Student: What is the target, and where does the binder sit?

Tutor: It is a contact-dependent growth inhibition immunity protein from an unclassified Jatrophihabitans. The site spans helices and loops, with a glycine and a tyrosine amid many acidic side chains.

Student: Here is the target sequence: MKDFKALENLLAGYLHEDWRDEYESAWSAIRDFALSEPTHAPALGAEVHDLLERFSDEDDAVVAQFLTSDLGLGYAAEADGWGSYREWLLAVADQVDELLRGQPPEPPDRPRSGSAQV

And this is the starting minibinder, of 73 residues: SIEEKLFKSFVKYAIKKPLPPYPVAFYLKQENPELGKIAKKVAAKYVKKRKELGRPLTEEELEEIIEEVLKEQ

Co-folded model of the target and the binder:
Amino acid sequence: MKDFKALENLLAGYLHEDWRDEYESAWSAIRDFALSEPTHAPALGAEVHDLLERFSDEDDAVVAQFLTSDLGLGYAAEADGWGSYREWLLAVADQVDELLRGQPPEPPDRPRSGSAQV
Amino acid sequence: SIEEKLFKSFVKYAIKKPLPPYPVAFYLKQENPELGKIAKKVAAKYVKKRKELGRPLTEEELEEIIEEVLKEQ
Repeated sequence: MKDFKALENLLAGYLHEDWRDEYESAWSAIRDFALSEPTHAPALGAEVHDLLERFSDEDDAVVAQFLTSDLGLGYAAEADGWGSYREWLLAVADQVDELLRGQPPEPPDRPRSGSAQV
Repeated sequence: SIEEKLFKSFVKYAIKKPLPPYPVAFYLKQENPELGKIAKKVAAKYVKKRKELGRPLTEEELEEIIEEVLKEQ
């Protein structure tokens, strides 16, 4: 089973430690991810649910630590009033799903495994 | 060369097609973890410089950042 590549792409690429230099809100970063990442965005919801199942018996602090240490998250969900990172992740998954339903389902070709087009 | 690869990747995605610079480093990490680490340092400097300038960087400015990061390796 692949580790959380789409989620890592969102977190390390868009909600990284300097995300406030690029985005006025976490939601604007998430929207940019959904529009910019046609390969990863459709996979995000399944990865969120897989992660939450994997950590189903853990304190939210363990989830938060995994997101920051392993997946590169720089955003602090509690600063926006979220009760938990689990709750935040589910909201992110829902928002990305909503954005994709309002967008063409098949974006332009891009290498999936992170290979750059030359 | 490493310098040429970094330059082409950031020009293609961060200057010409305004993808944020951190996803560029993510994709380079998938090719080569050591390249990804260097690219992340480039992305961090790029983001801070862009914020200071209030505009996208030129290709010359990107080249200067890449050279600076590579000297630090």

How is each candidate judged?

Tutor: Against the template, meaning the best design so far. Every structure and effect comes from a computed prediction of the interface, not from measurement.

Student: Is P23E with K51I expected to enhance or reduce affinity?

Tutor: It is expected to reduce it. The binder's Pro23 rests against target Gly13 and Tyr14, and its Lys51 forms a salt bridge with target Asp21. The candidate has no reliable pose, but isoleucine cannot keep that bridge, and glutamate probably suits this acidic surface poorly.

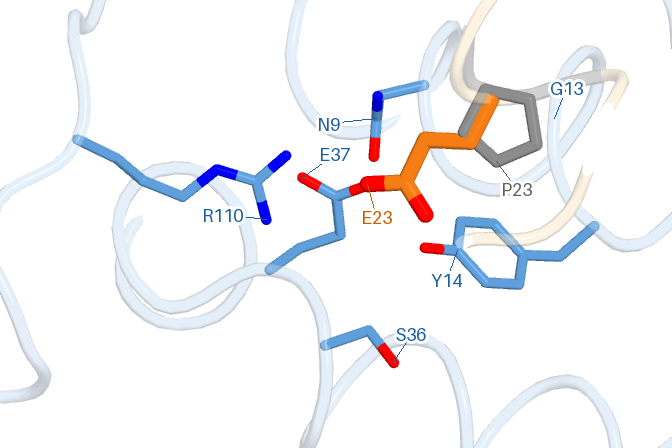
P23E overlaid on the template's pose, with the old side chain gray, the new one orange, and target residues including Gly13, Tyr14 and Glu37 blue. In every panel, a dashed line is a polar contact in that particular model; only those that persist from model to model count as bonds in the text.

Student: Can the Y22R, Q30R, E31L candidate out-bind the template?

Tutor: No, it is predicted to fall short. In binder helix 2, Tyr22 lies against target Gly13 and His16 and hydrogen-bonds to Asp18. Binder Gln30 only grazes target Lys5, and binder Glu31 has no stable partner. The new placement is uncertain, though losing the tyrosine ring is a plausible cost.

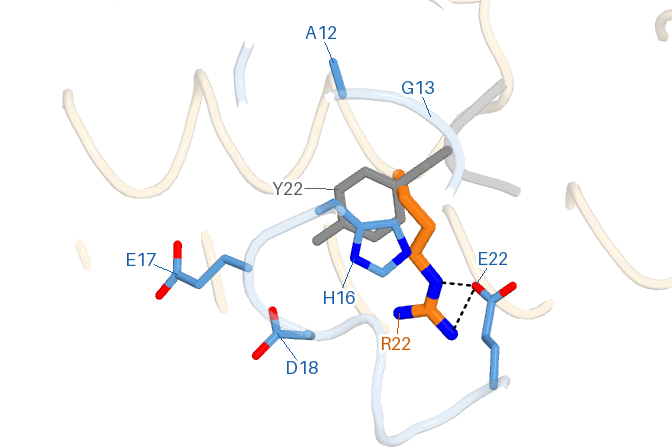
Y22R beside target Gly13, His16 and Asp18.

Student: If we introduce K12Y and P20V, should we expect the binder to improve?

Tutor: No, expect a decline. Binder Lys12, in helix 1, makes no lasting contact, while the loop residue Pro20 leans on target Tyr14. The candidate cannot be placed with confidence. Proline's rigid ring may shape that loop in a way valine cannot.

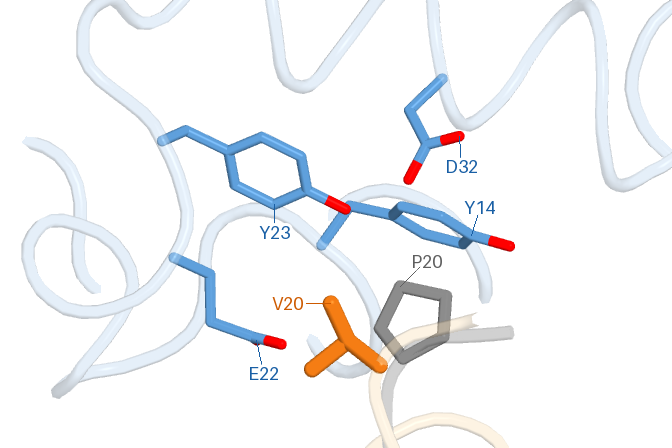
P20V overlaid on the template's pose, near target Tyr14 and Tyr23.

Student: So if I introduce P20A, Y27H and R50A, does binding go down?

Tutor: Yes, predicted binding drops. Besides Pro20, the binder gives up Tyr27, which touches and hydrogen-bonds to target Glu37 and His40, and Arg50, which pairs with target Glu22. Histidine may be too short to replace tyrosine, but with three mutations and no dependable pose, the cause stays open.

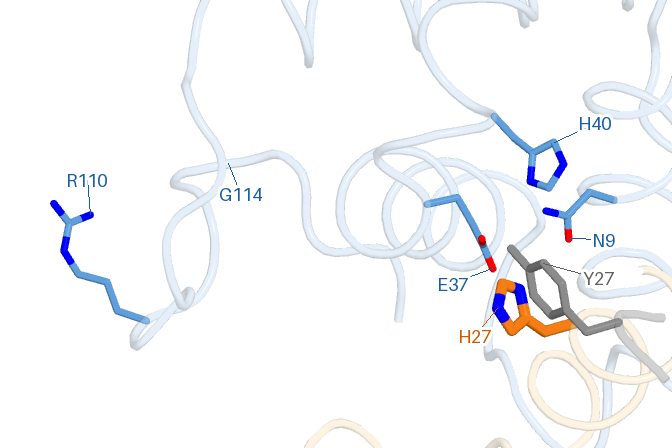
Y27H with target Asn9, Glu37 and His40.

Student: Should P20V with E31D raise or lower affinity?

Tutor: It is expected to lower it. Binder position 31 keeps its charge and has no steady contact to lose, so suspicion falls on removing the proline from beside target Tyr14. The new contacts are unresolved, however, and P20V never appears alone.

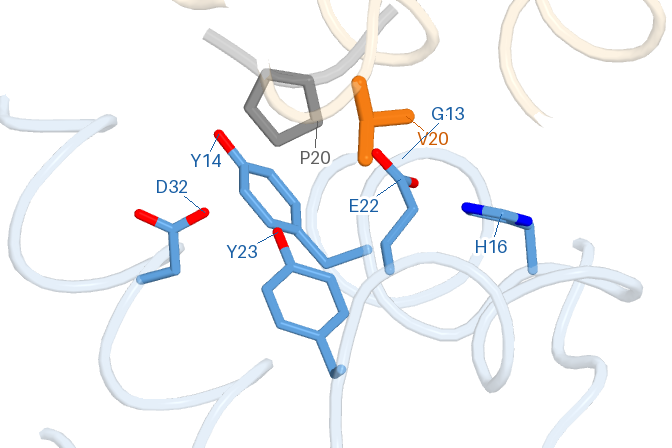
P20V superimposed on the template's pose, with target Gly13, Tyr14 and His16.

Student: Can a candidate with L19E and Y27T bind better than the template?

Tutor: No, it falls short in the prediction, with no clear pose. The binder's loop residue Leu19 brushes target Tyr14, Ser36 and Glu37, so a glutamate there might be repelled. Threonine at binder position 27 probably cannot reach target Glu37 and His40 as tyrosine does.

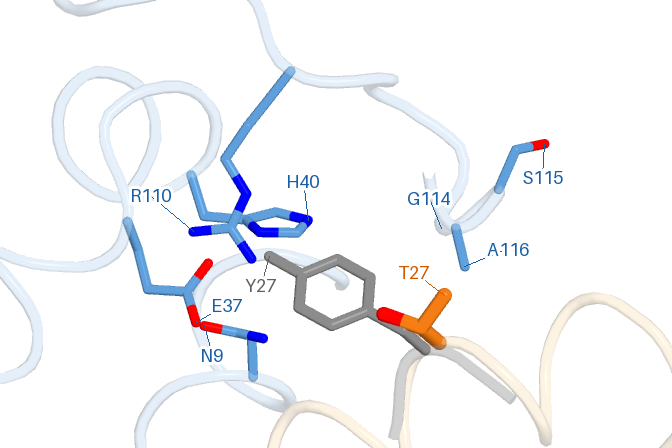
Y27T overlaid on the template's pose, near target Glu37 and His40.

Student: With Y22H and Y27T, should we expect improvement?

Tutor: No, expect weaker binding. Both binder tyrosines combine ring packing with hydrogen bonding, one to target Asp18 and the other to Glu37 and His40. The shorter replacements may miss those partners, though their placement is uncertain. The starting design remains the template.

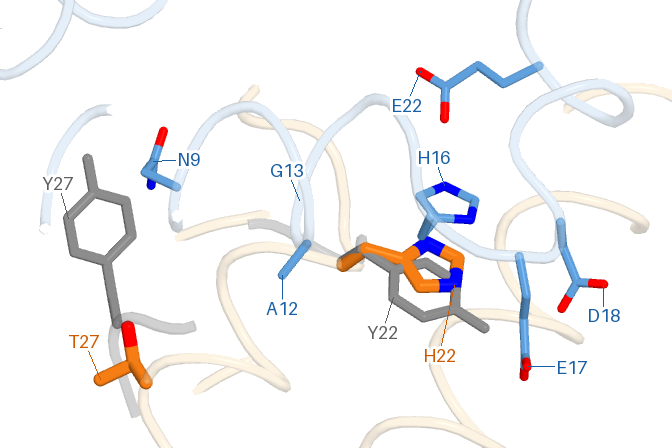
Y22H and Y27T with target Asn9, Gly13, His16 and Asp18.

Student: If I make F26W and K40R, does binding go down?

Tutor: No, predicted binding goes up greatly, and this becomes the template. In binder helix 2, Phe26 covers target Glu8 and Asn9, whereas the larger Trp26 also reaches Lys5 and His40. In helix 3, Lys40 merely skims target Glu17, whereas Arg40 hydrogen-bonds to the backbone of target Ala12.

Student: Which mutation deserves the credit?

Tutor: They arrive together, so either or both may. Tryptophan's double ring offers more surface to bury, and arginine's branched tip offers several hydrogen-bond donors to a backbone carbonyl.

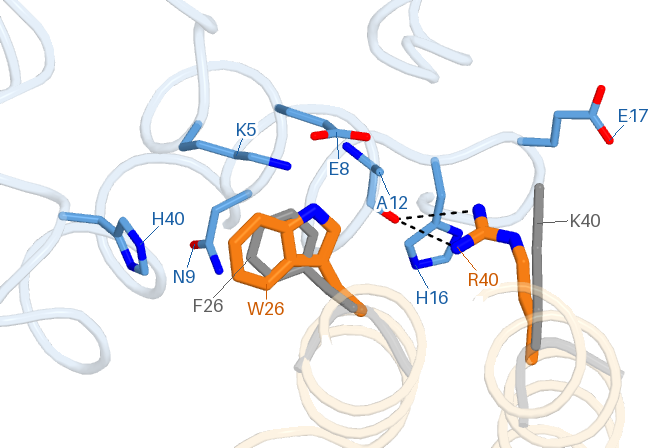
F26W and K40R with target Lys5, Glu8, Asn9, Ala12 and His40.

Student: Are Y22T, P23I and K51Q together expected to be affinity-enhancing or affinity-reducing?

Tutor: Expected to be strongly reducing. The binder loses both rings that lie over target Gly13, along with the charge that pairs with target Asp21. No trustworthy pose emerges. Threonine and isoleucine branch close to the backbone, which might also unsettle helix 2.

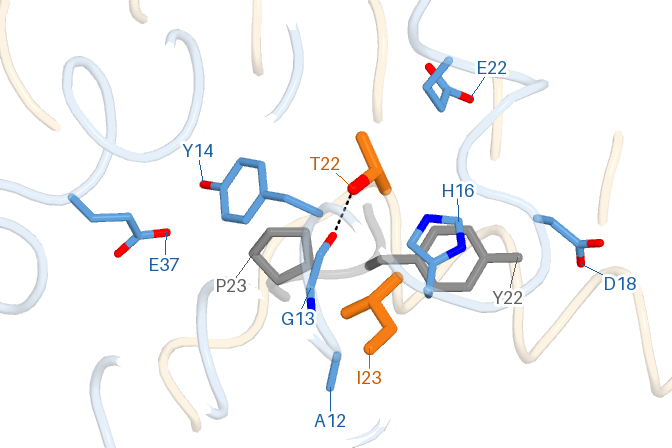
Y22T and P23I near target Gly13, Tyr14, His16 and Asp18.

Student: Can the P23A, P33E, E67K candidate out-bind the template?

Tutor: Yes, it is predicted to, and all three mutations carry forward. Binder Pro23 touches target Gly13 and Tyr14; Ala23 keeps the Tyr14 contact, and neighboring Tyr22 now also packs against target Asp18. Binder positions 33 and 67, in helices 3 and 4, have no steady contact before or after. A small, helix-friendly alanine may let helix 2 settle better, but its effect is not isolated.

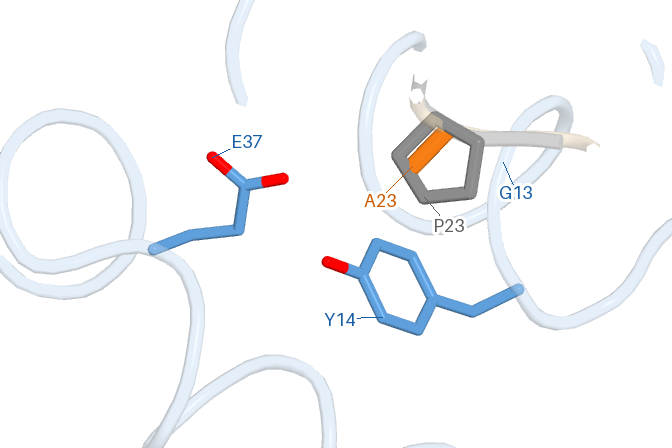
P23A with target Gly13, Tyr14 and Glu37.

Student: If we introduce P18Y, Y22N and W26Y, should the binder improve?

Tutor: No, expect a steep decline. Binder Pro18, in the loop, only grazes target Ser36, but Tyr22 and Trp26 both pack broadly. The candidate has no convincing placement, and I would infer that the smaller side chains cover too little around target Gly13 and Asn9.

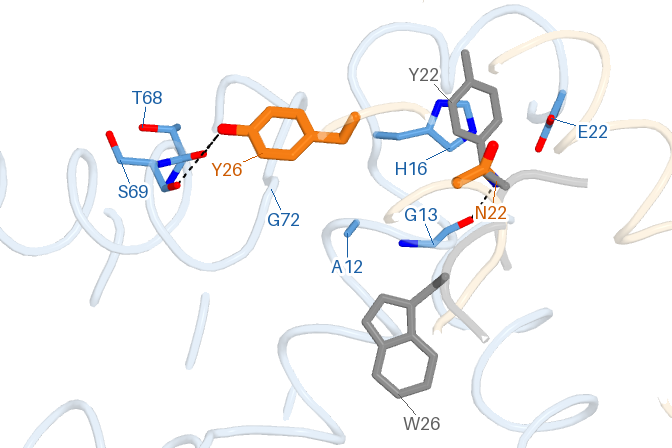
Y22N and W26Y with target residues including Ala12, Gly13 and His16.

Student: So with A23R and W26Y, does binding go down?

Tutor: Yes, it drops sharply in the prediction, and the pose is unresolved. Binder Ala23 sits against target Tyr14, where a long arginine may not fit. Tyrosine may also fail to span target Lys5, Glu8, Asn9 and His40 as the binder's Trp26 does.

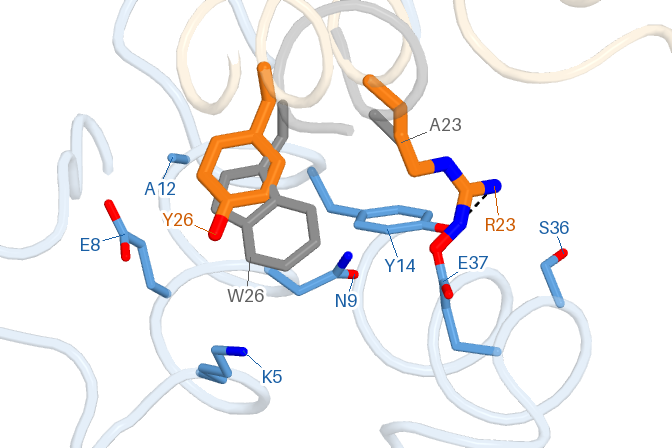
W26Y and A23R near target Lys5, Glu8, Asn9 and Tyr14.

Student: Is Y22W with V47F expected to strengthen or weaken binding?

Tutor: It is expected to weaken it greatly. Binder Trp22 still lies against target Gly13, His16 and Asp18, but lacks tyrosine's hydrogen bond to Asp18. In helix 3, Phe47 meets target Asp21 and Glu22 just as valine does. The missing bond or the added bulk could be responsible: touching the same neighbors does not guarantee an equally good fit.

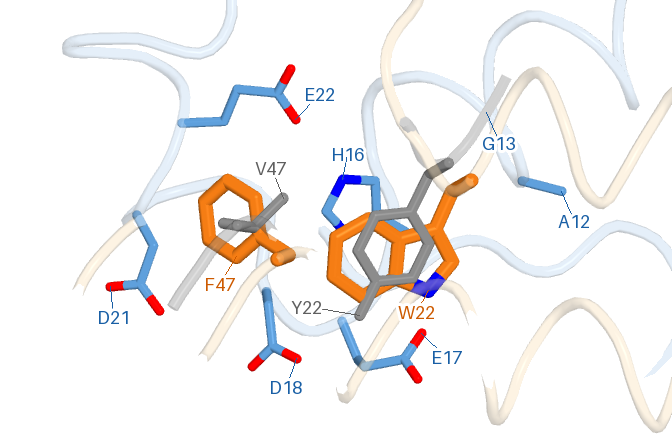
Y22W and V47F with target His16, Asp18, Asp21 and Glu22.

Student: Can the candidate carrying R50K and I66V beat the template?

Tutor: Yes, it is predicted to bind better, and it becomes the template. Binder Arg50, in helix 3, forms a salt bridge with target Glu22, while Lys50 has no regular partner. Position 66, in helix 4, makes no steady contact either way. These contacts do not explain the gain.

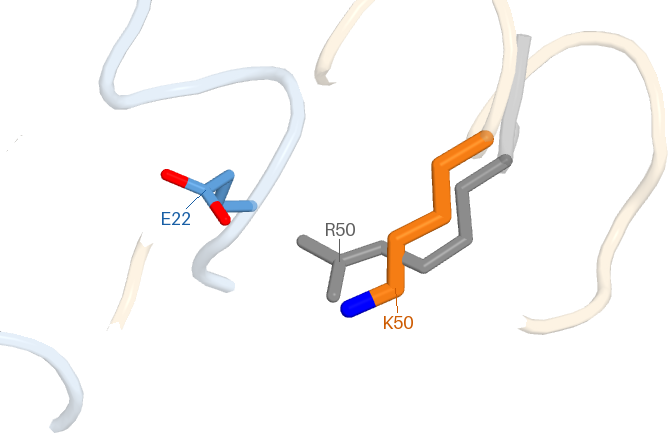
R50K with target Glu22.

Student: Should we expect improvement from K48F and K51E?

Tutor: No, expect a large decline. Binder Lys48 pairs with target Asp18 in the starting design but has no stable contact in this template. Binder Lys51 still packs and pairs with target Asp21, so reversing its charge probably turns attraction into repulsion, although there is no reliable pose to confirm it.

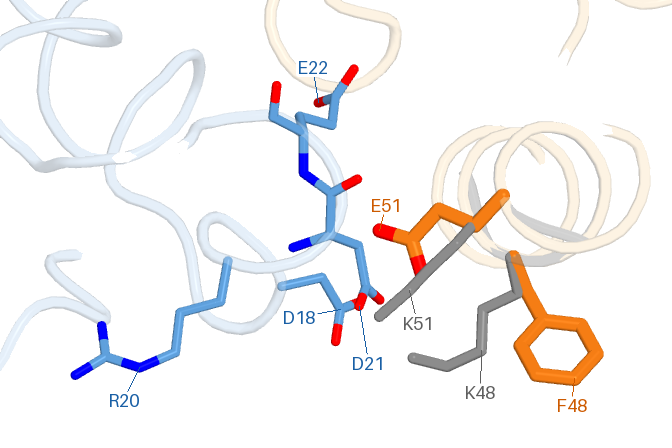
K51E and K48F overlaid on the template's pose, near target Asp18, Arg20, Asp21 and Glu22.

Student: If I introduce A23R and R40K, does binding fall?

Tutor: Yes, predicted binding falls a long way. In this template, binder Ala23 nestles against target Gly13 and Tyr14, with a backbone-to-backbone hydrogen bond to Gly13. Arg23 instead forms a salt bridge with target Glu37, while binder Tyr27 loses its contacts with Glu37 and its hydrogen bond to target His40. Binder Lys40 keeps the salt bridge that Arg40 now makes with target Glu17, but loses the bond to Ala12. One new charge pair seems a poor trade for all that.

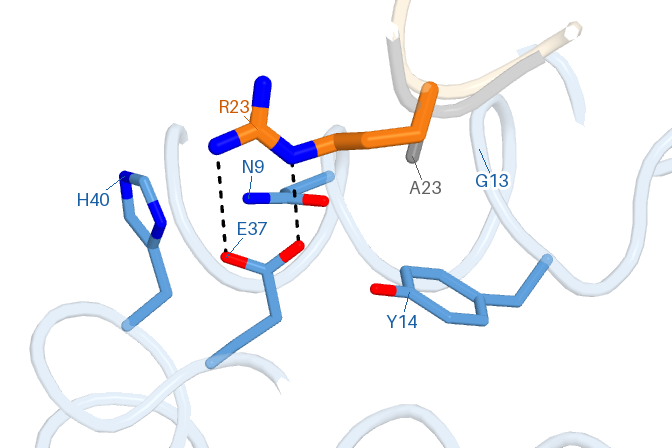
A23R with target Gly13, Tyr14, Glu37 and His40.

Student: Are P21L, Y22L and W26D expected to enhance or reduce affinity?

Tutor: Expected to reduce it severely, with no settled pose. Binder Pro21 hardly meets target Glu22, but leucine at position 22 cannot hydrogen-bond to target Asp18. Binder Trp26 by now also donates a hydrogen bond to target Glu8, which an aspartate would probably repel while covering much less surface.

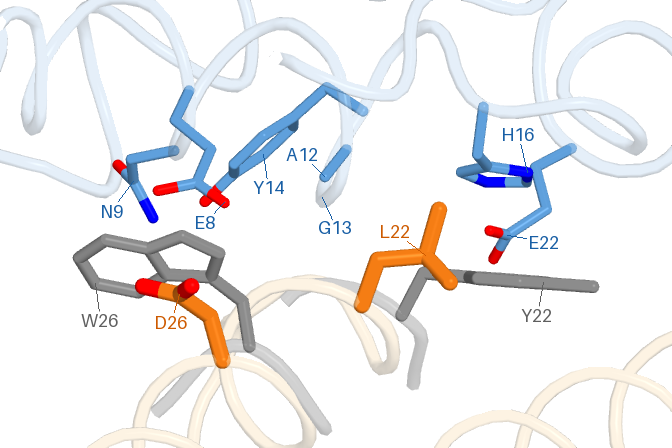
Y22L and W26D overlaid on the template's pose, with target Glu8, Asn9, Gly13 and His16.

Student: Can the Y22A, Q30N, K51H candidate out-bind the template?

Tutor: No, it is predicted to fall far short. Alanine removes the ring and hydroxyl of binder Tyr22. Binder Gln30 now hydrogen-bonds to target Lys5, which the shorter asparagine may miss, and a mostly neutral histidine is a doubtful partner for target Asp21. These are inferences, since the candidate's placement is uncertain.

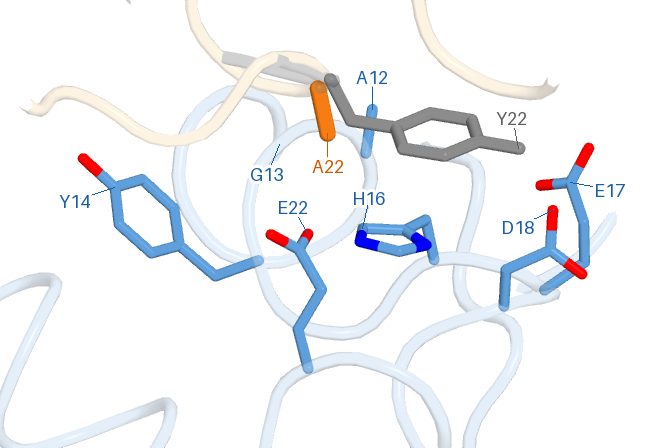
Y22A overlaid on the template's pose, near target Gly13, His16 and Asp18.

Student: Which design is best overall?

Tutor: The one carrying P23A, F26W, P33E, K40R, R50K, I66V and E67K. Its interface is modelled with confidence, and it is predicted to bind far better than the start.

Its sequence is: SIEEKLFKSFVKYAIKKPLPPYAVAWYLKQENEELGKIARKVAAKYVKKKKELGRPLTEEELEEIVKEVLKEQ

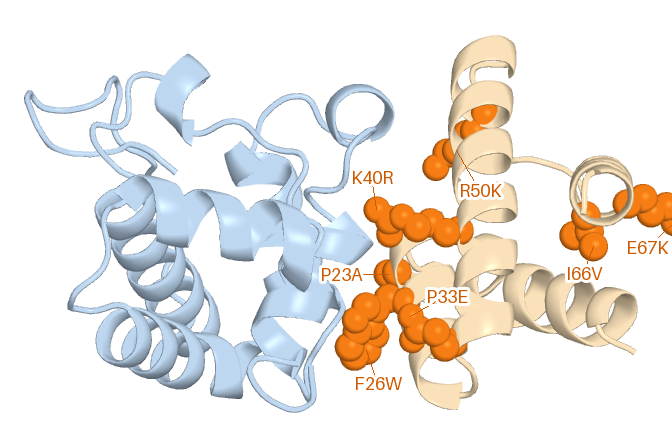
The final complex, with the target pale blue, the binder pale orange, and side chains that differ from the start as orange spheres.

Student: What does this target want from a binder?

Tutor: The predictions favor a helix 2 with three aromatic residues around one small one. Tyr22 covers target Gly13 and His16 and bonds to Asp18. Trp26 spreads across target Lys5, Glu8, Asn9 and His40, and Tyr27 bonds to target Glu37 and His40. Between them, the binder's small Ala23 lies close enough to bond to the target's backbone.

Around that core, the favored design keeps Pro20 against target Tyr14, Val47 against target Asp21 and Glu22, and Gln30 bonded to target Lys5. Its positive Lys29, Arg40 and Lys51 meet target Glu8, Glu17 and Asp21 respectively, while the salt bridge from position 50 appears dispensable.

The predictions disfavor replacing Pro20, Tyr22 or Tyr27, putting a large residue at 23, shrinking Trp26, or removing the positive charge at 51. Because every candidate combines mutations, each of these preferences is an inference from the overall pattern.